The target was a response regulator transcription factor from Nocardioides sp.

Target sequence: MRRTMEIPRPESTEQPGVTPADLSARELEIITRICRGDANLEIAADLYLSINTVKSHIRSAYRRIGITRRVDAVRWGARHGLVGAPRESDPSL

Starting minibinder sequence: SDDDDEENRRFFRYVVRELVETYLKVNPEAARRLLRGFAADADDDDERAILESFLKEIEKLMEESAR

In silico complex, binder last:
Amino acid sequence: MRRTMEIPRPESTEQPGVTPADLSARELEIITRICRGDANLEIAADLYLSINTVKSHIRSAYRRIGITRRVDAVRWGARHGLVGAPRESDPSL
Amino acid sequence: SDDDDEENRRFFRYVVRELVETYLKVNPEAARRLLRGFAADADDDDERAILESFLKEIEKLMEESAR
């Protein structure tokens, strides 16, 4: 029987019960933009932050969620309704 | 090892495929934008290649559906 990889799935390392409401307003905005497909440099430009400040917020958000990779963040956001960046790419028309 | 690397690529491909399918339900542009930003920040060449492969497929679908 083939052994499953030692590295756990991203979801298995997540902190239980953490939701978007548990992130700071800045962290939530940055995670939401990540789920929209913004690269870090685009986030920095749009929010008038340095790239290092953006990375710091990302690191803080990832630690709170219990993840380490961007793919995990997008997966987490999708489960919590952050798919598709609804405010900028989804006009009310 | 080679087996571990291959399993990592298969797992990543599976997760990205699920994300792409989810984003396509919103619209193809949302999926394309996700993949472009993802690839721009990828640190791993294998992951970047997988993301770019999906991106080419999405862009081809968008071109074919443009009429």
């Amino acid at each position: 029987m083939r052994r499953t990889m030692e590295i756990p799935r991203p979801e298995s390392t997540e902190q239980p019960g953490v939701t978007p409401a548990d992130l700071s307003a800045r962290e939530l905005e940055i995670i939401t933009r990540i789920c929209r497909g913004d690269a870090n440099l685009e986030i920095a430009a749009d929010l008038y932050l340095s790239i290092n400040t953006v990375k710091s917020h990302i690191r803080s958000a990832y630690r709170r969620i219990g993840i380490t990779r961007r793919v995990d963040a997008v997966r987490w956001g999708a489960r919590h309704g952050l798919v598709g960046a609804p405010r900028e790419s989804d006009p009310s028309l | 090892s080679d087996d571990d690397d291959e399993e990592n690529r298969r797992f990543f491909r599976y997760v990205v495929r699920e994300l792409v399918e989810t984003y396509l339900k919103v619209n193809p542009e949302a999926a394309r934008r996700l993949l472009r930003g993802f690839a721009a920040d990828a640190d791993d060449d294998d992951e970047r290649a997988i993301l770019e492969s999906f991106l080419k497929e999405i862009e081809k679908l968008m071109e074919e559906s443009a009429r």

Every structure and binding outcome described here was predicted by computation, not measured.

## Mutant 1: position 41

With leucine in place of the binder's Asp41, predicted affinity was much lower. The aspartate, on helix 2, had rested against the target's Ala39, Asn40 and Arg70, forming a hydrogen bond to the Asn40 backbone and a salt bridge with Arg70. Leucine's side chain could supply neither polar interaction, which may explain why the binder could no longer be placed reliably. The starting design remained the parent sequence.

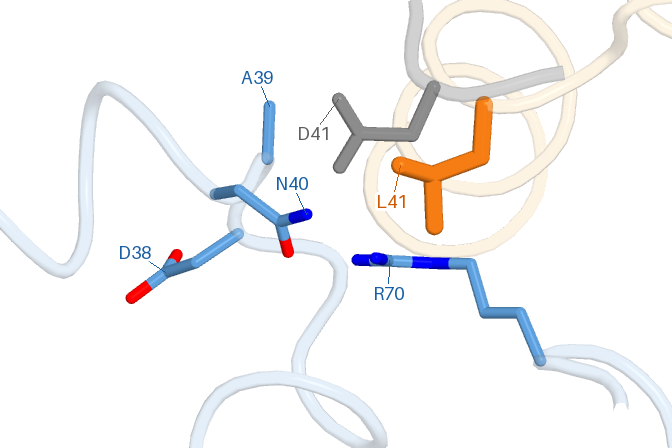
Leucine in place of Asp41, overlaid on the earlier pose near target Asp38, Ala39, Asn40 and Arg70, with the old side chain gray, the new one orange and target residues blue. The close-ups each come from a single predicted structure, whose polar contacts are dashed; the discussion ignores those that don't recur across predictions.

## Mutant 2: position 7

Alanine in place of the binder's Glu7 left predicted binding essentially unchanged. Neither side chain made a lasting contact with the target from this spot early in helix 1, and the swap was not kept.

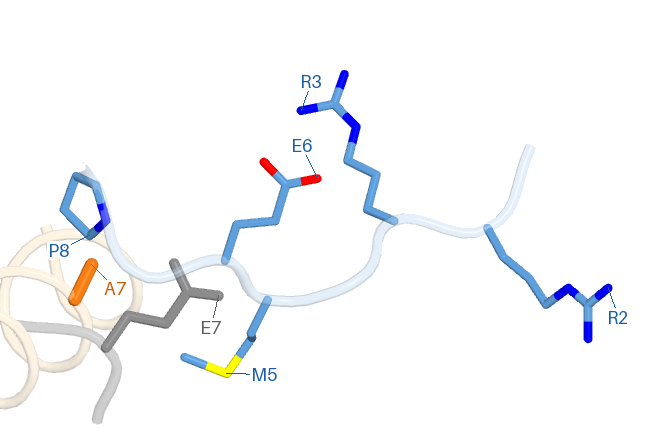
Alanine in place of Glu7, with target Arg2, Arg3, Met5, Glu6 and Pro8.

## Mutant 3: positions 4 and 34

The binder received glutamate in place of Asp4 and tryptophan in place of Leu34, and predicted binding was sharply reduced. Position 4 had no stable target contact either way. On helix 2, tryptophan met the target's Val74 as leucine had, but the binder's Tyr23 lost its packing against target Cys35 and Val74. The bulky indole may have crowded that tyrosine, although neither swap was tested alone.

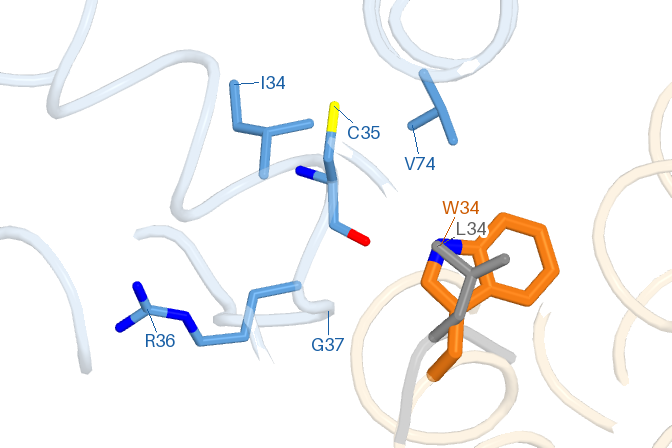
Tryptophan in place of Leu34, with target Ile34, Cys35, Arg36, Gly37 and Val74.

## Mutant 4: position 23

Predicted affinity was far lower with phenylalanine in place of the binder's Tyr23. This helix 1 tyrosine had hydrogen-bonded to the backbone of target Cys35 while lying against Cys35, Val74 and Val83. Phenylalanine lost the bond and lay against target Arg36 and Val83, and the binder shifted, trading contacts along helices 1 and 2. The missing hydroxyl had probably helped hold it in register.

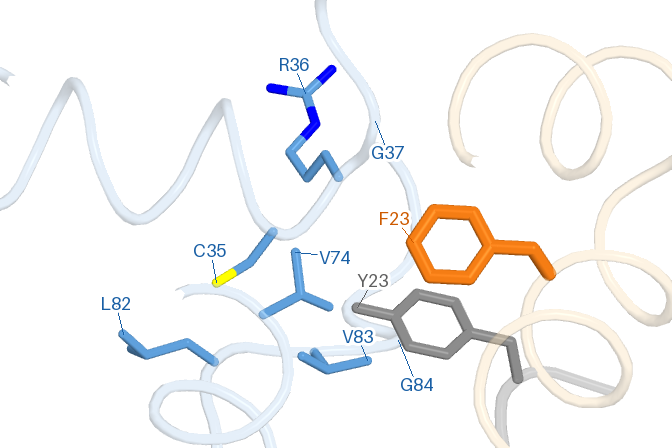
Phenylalanine in place of Tyr23, with target residues including Cys35, Arg36, Val74 and Val83.

## Mutant 5: positions 15 and 33

Histidine in place of Val15, together with glutamate in place of Arg33, greatly reduced predicted binding. The binder's Val15 had touched target Val71 and Arg75, and its Arg33 had touched target Arg36. The mutant had no dependable bound arrangement. Glutamate might have been repelled by the target's nearby Asp38 and Glu42, but the histidine could equally have been responsible.

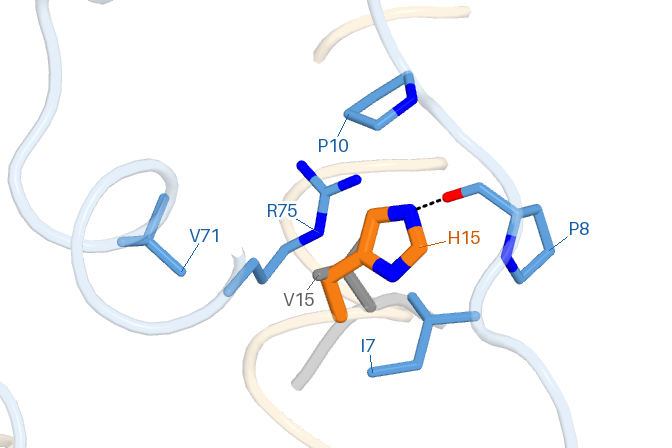
Histidine in place of Val15, with target Ile7, Pro8, Pro10, Val71 and Arg75.

## Mutant 6: positions 22 and 26

Isoleucine in place of both Thr22 and Val26 on the binder's helix 1 gave higher predicted affinity. Thr22 had leaned on target Val83, whereas Ile22 only grazed Ala78 and Val83. Ile26 kept the valine's contact with target Gly84 and also reached Val83. Farther along the helix, binder Tyr14 and Leu19 picked up target Ile7 and Val71, respectively. The added hydrocarbon may have seated the helix better, though the credit could not be divided between the swaps. Both entered the parent sequence.

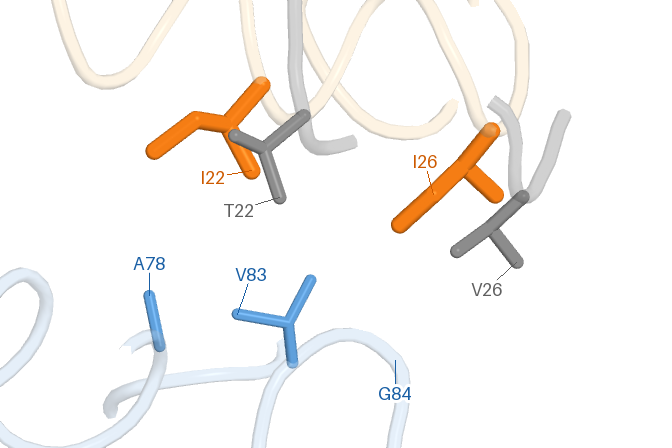
Isoleucine in place of Thr22 and Val26, with target Ala78, Val83 and Gly84.

## Mutant 7: positions 26 and 33

With lysine in place of both Ile26 and Arg33 in the binder, predicted affinity stayed about level. Lys26 lost target Gly84 and only brushed Val83. Lys33 gave up arginine's hydrogen bond to the target's Arg36 backbone, but kept a salt bridge to Asp38 and added one to Glu42. Binder Glu47 also paired with target Arg69. Gains and losses may have cancelled, and the parent sequence stayed as it was.

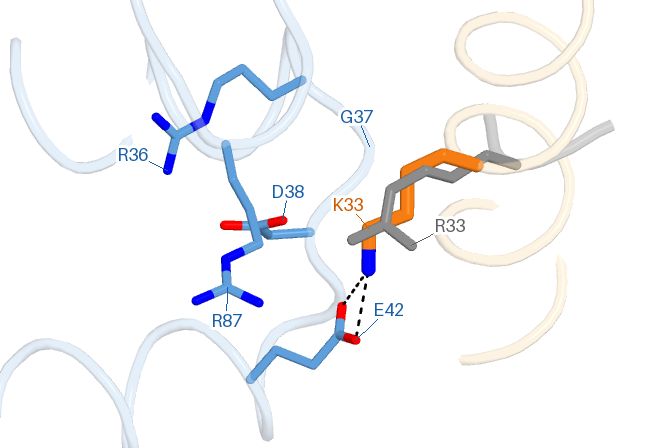
Lysine in place of Arg33, with target Arg36, Gly37, Asp38, Glu42 and Arg87.

## Mutant 8: position 23

Valine in place of the binder's Tyr23 made predicted affinity much lower. The hydrogen bond to target Cys35 and the contact with Val74 disappeared, leaving only a faint touch on Val83. Binder Tyr14 and Arg33 also came away from target Ile7 and Gly37, respectively. Valine was presumably too short to fill the ring's space, and it had no polar tip.

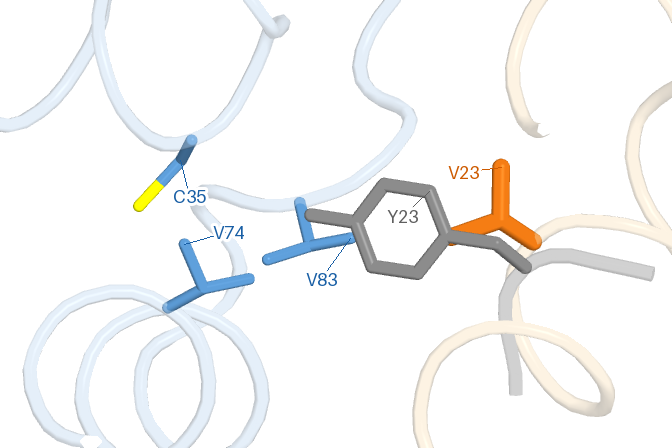
Valine in place of Tyr23, with target Cys35, Val74 and Val83.

## Mutant 9: position 10

Predicted binding was about the same with tryptophan in place of the binder's Arg10. The arginine had lain against target Pro8, while the tryptophan found no consistent partner. Elsewhere, binder Phe11 met target Arg9 and binder Glu47 paired with target Arg69. The Pro8 contact seemed dispensable or easily offset, and the swap was not carried forward.

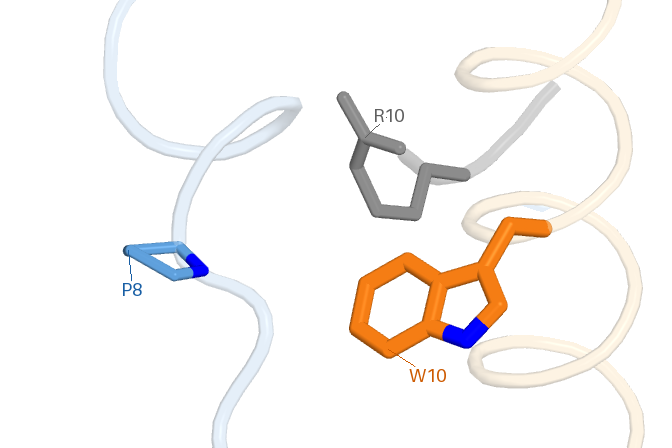
Tryptophan in place of Arg10, with target Pro8.

## Mutant 10: position 23

Putting aspartate in place of the binder's Tyr23 reduced predicted binding severely. No trustworthy placement on the target emerged. A short carboxylate would be costly to bury beside the target's Val74 and Val83, and it probably could not reproduce tyrosine's bond to the Cys35 backbone.

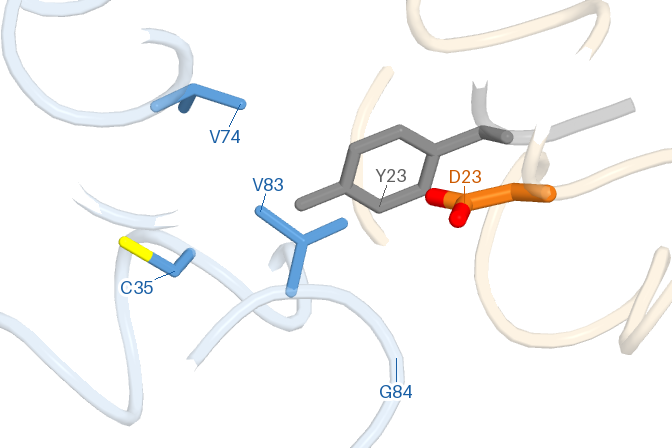
Aspartate in place of Tyr23, with target Cys35, Val74, Val83 and Gly84.

## Mutant 11: position 16

Methionine in place of the binder's Val16 made no appreciable difference to predicted affinity. The longer side chain turned a glancing contact with target Val71 into proper packing. However, binder Leu19 lost its own contact with Val71, and binder Glu18 lost a salt bridge to target Arg75. This looked like an exchange of contacts with no net benefit, and valine stayed.

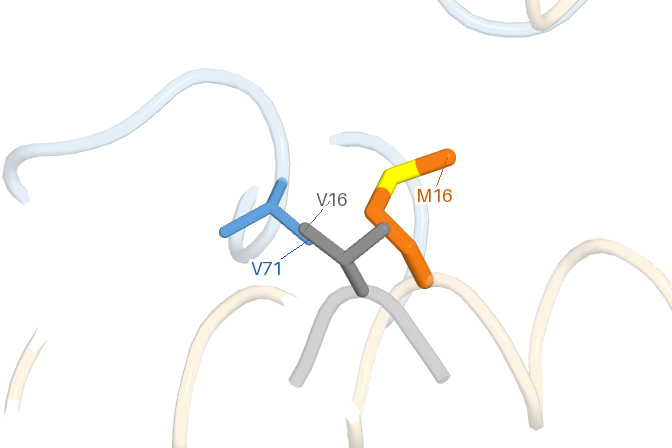
Methionine in place of Val16, with target Val71.

## Mutant 12: position 23

Phenylalanine in place of Tyr23 came up again, now in the binder carrying Ile22 and Ile26, and predicted affinity was lower. The ring nestled against target Cys35, Arg36, Val74 and Val83, but the hydrogen bond to Cys35 was gone. Other losses included the bond from binder Asp41 to target Asn40, although binder Glu47 gained a salt bridge to target Arg69. Aromatic packing alone apparently could not make up for the hydroxyl.

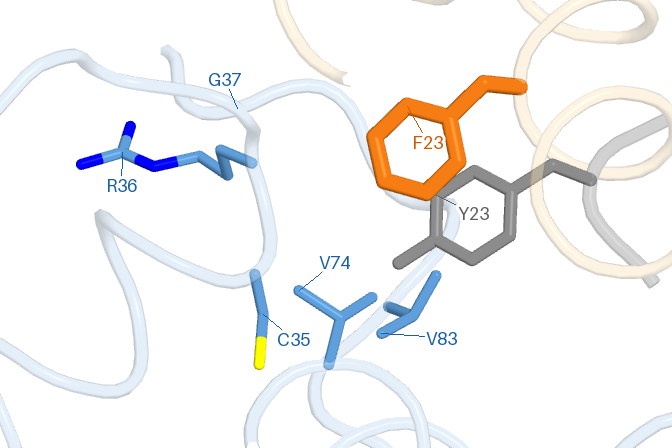
Phenylalanine in place of Tyr23, with target Cys35, Arg36, Gly37, Val74 and Val83.

## Mutant 13: positions 23 and 41

A binder with histidine in place of Tyr23 and asparagine in place of Asp41 had far lower predicted affinity. His23 preserved the bond to the target's Cys35 backbone and the contact with Val83, but lost Val74. Asn41 still hydrogen-bonded to target Asn40 and touched Arg70, yet its neutral amide could not form the salt bridge. Either loss could have mattered, and keeping hydrogen bonds at both sites was not enough.

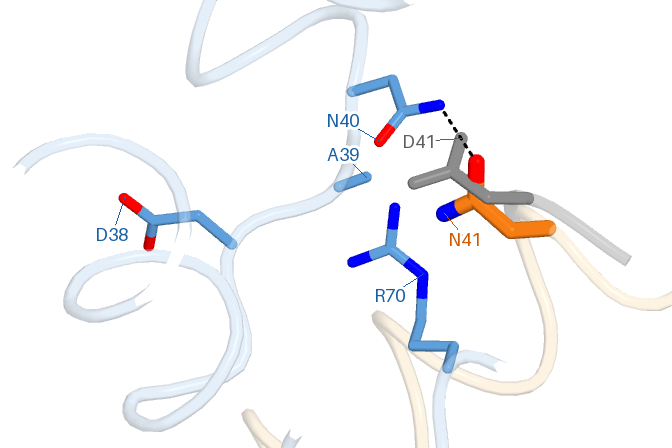
Asparagine in place of Asp41, with target Asp38, Ala39, Asn40 and Arg70.

## Mutant 14: positions 12 and 38

Valine in place of Phe12 and tyrosine in place of Phe38 together reduced predicted binding drastically. Both binder rings had covered target Val71, with Phe38 also meeting Arg70 and Val74. The mutant's position on the target was uncertain. Shrinking one ring may have left a gap, and adding a hydroxyl to the other may have forced a polar group against a greasy surface, but the effects were not separated.

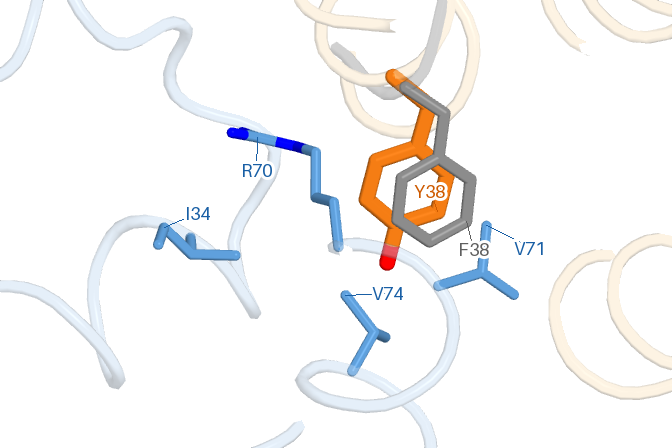
Tyrosine in place of Phe38, with target Ile34, Arg70, Val71 and Val74.

## Mutant 15: positions 23 and 40

With lysine in place of Tyr23 and leucine in place of Ala40, the binder's predicted affinity was lower. Lys23 hydrogen-bonded to the backbones of target Cys35 and Val83 but, like histidine, missed Val74. Leu40 sat more fully against target Ala39 than alanine had, while binder Tyr14 lost target Ile7. A flexible chain was plausibly a poor substitute for the ring, although leucine's own effect remained unknown.

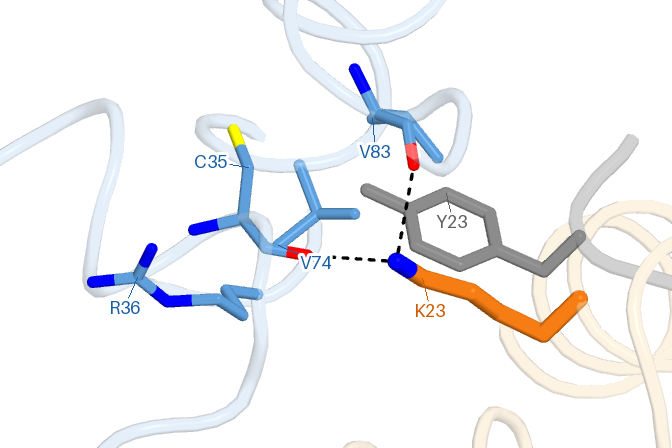
Lysine in place of Tyr23, with target Cys35, Arg36, Val74 and Val83.

## Mutant 16: position 23

Predicted binding was strongly reduced by leucine in place of the binder's Tyr23. Leucine only skimmed target Val83 and engaged neither Cys35 nor Val74. The binder moved, gaining some contacts but losing others, including the hydrogen bond from its Asp41 to target Asn40. As with valine, being hydrophobic did not appear sufficient here.

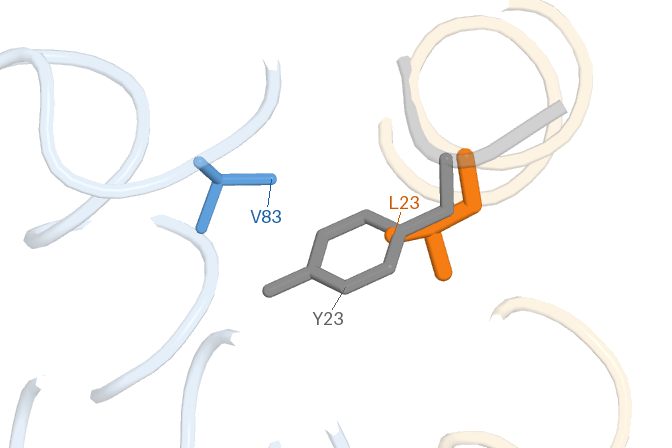
Leucine in place of Tyr23, with target Val83 and the earlier binder overlaid on the new pose.

## Mutant 17: position 15

Aspartate in place of the binder's Val15 improved predicted binding. Valine had rested against target Val71 and Arg75, whereas aspartate formed salt bridges with the target's Arg9, Arg69 and Arg75. It also came close to the like charge of target Asp72, but attraction to the surrounding arginines probably outweighed that repulsion. A position that had looked hydrophobic from its contacts thus lay within reach of a basic cluster. Asp15 joined the parent sequence.

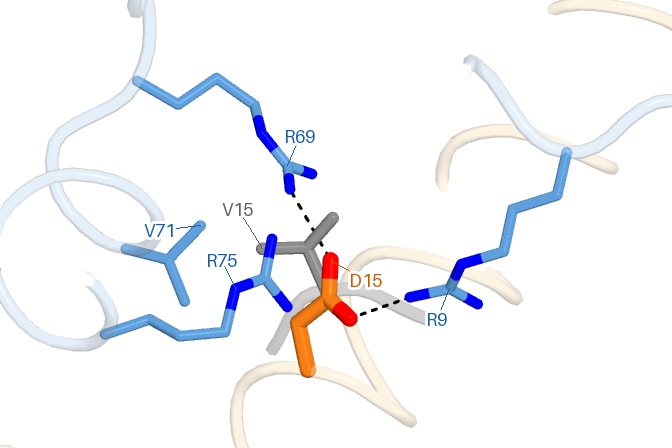
Aspartate in place of Val15, with target Arg9, Arg69, Val71 and Arg75.

## Mutant 18: positions 19 and 23

Alanine in place of Leu19, combined with leucine in place of Tyr23, left predicted affinity much lower. The binder's Leu19 had spanned target Val71, Val74 and Arg75, beside the tyrosine's site, and the mutant found no convincing way to dock. Leucine at position 23 had already been damaging alone, so this result said little about the separate cost of trimming Leu19.

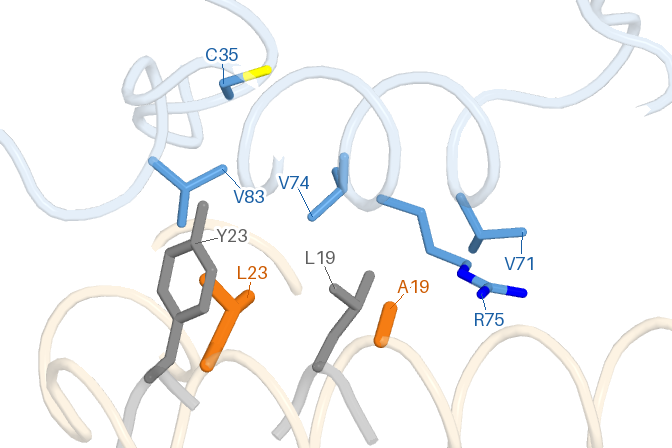
Alanine in place of Leu19 and leucine in place of Tyr23, with target Cys35, Val71, Val74, Arg75 and Val83.

## Mutant 19: position 33

Predicted affinity was higher with lysine in place of the binder's Arg33. In this parent sequence, arginine had simply lain against target Arg36 and Gly37. Lysine kept Gly37 and formed salt bridges with target Asp38 and Glu42, the likely source of the gain. The same swap had brought no net change in mutant 7, but there it came with Lys26 and replaced an arginine already paired with Asp38. This time Lys33 was kept.

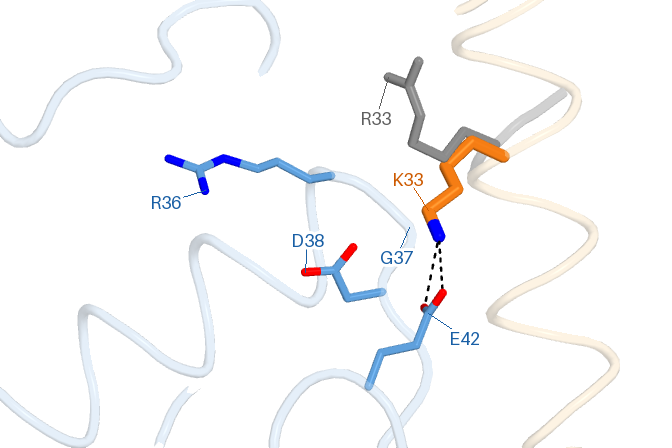
Lysine in place of Arg33, with target Arg36, Gly37, Asp38 and Glu42.

## What the predictions favored

The best design was mutant 19, carrying Asp15, Ile22, Ile26 and Lys33. Its predicted affinity was far higher than the starting design's, and its interface was modelled with confidence.

Final sequence: SDDDDEENRRFFRYDVRELVEIYLKINPEAARKLLRGFAADADDDDERAILESFLKEIEKLMEESAR

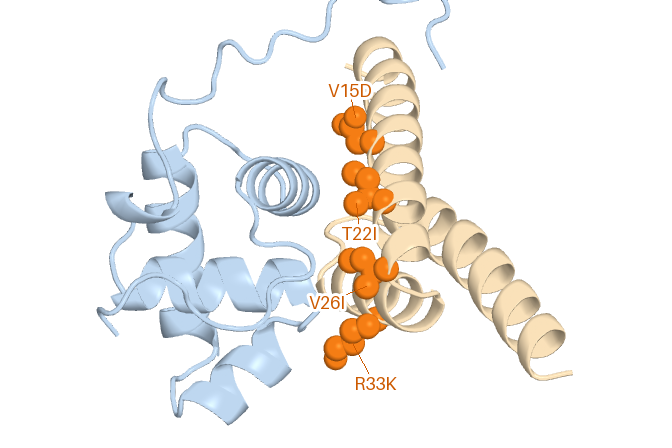
The whole final complex, with the target pale blue, the binder pale orange and side chains that differ from the start shown as orange spheres.

The predictions favored a hydrophobic center, with the binder's Phe12, Leu19, Leu34 and Phe38 covering the patch formed by target Val71 and Val74. Changes there fared badly, though each came with a second swap. The clearest preference was for tyrosine at binder position 23, which combined a hydrogen bond to the target's Cys35 backbone with packing against Val74 and Val83. No replacement tried did all of that.

Around this center, the models favored complementary charges: aspartate at binder position 41 for target Arg70 and the Asn40 backbone, aspartate at 15 for target Arg9, Arg69 and Arg75, and lysine at 33 for target Asp38 and Glu42. Binder Glu18 also paired with target Arg75. Isoleucines at binder positions 22 and 26 helped as a pair, although neither was among the final design's firm contacts, and the swaps at 7, 10 and 16 made little difference.

For predicted binding, the things to avoid in the binder were replacing Tyr23, removing the carboxylate at position 41 and, less certainly, enlarging, shrinking or adding polarity to the central hydrophobic side chains.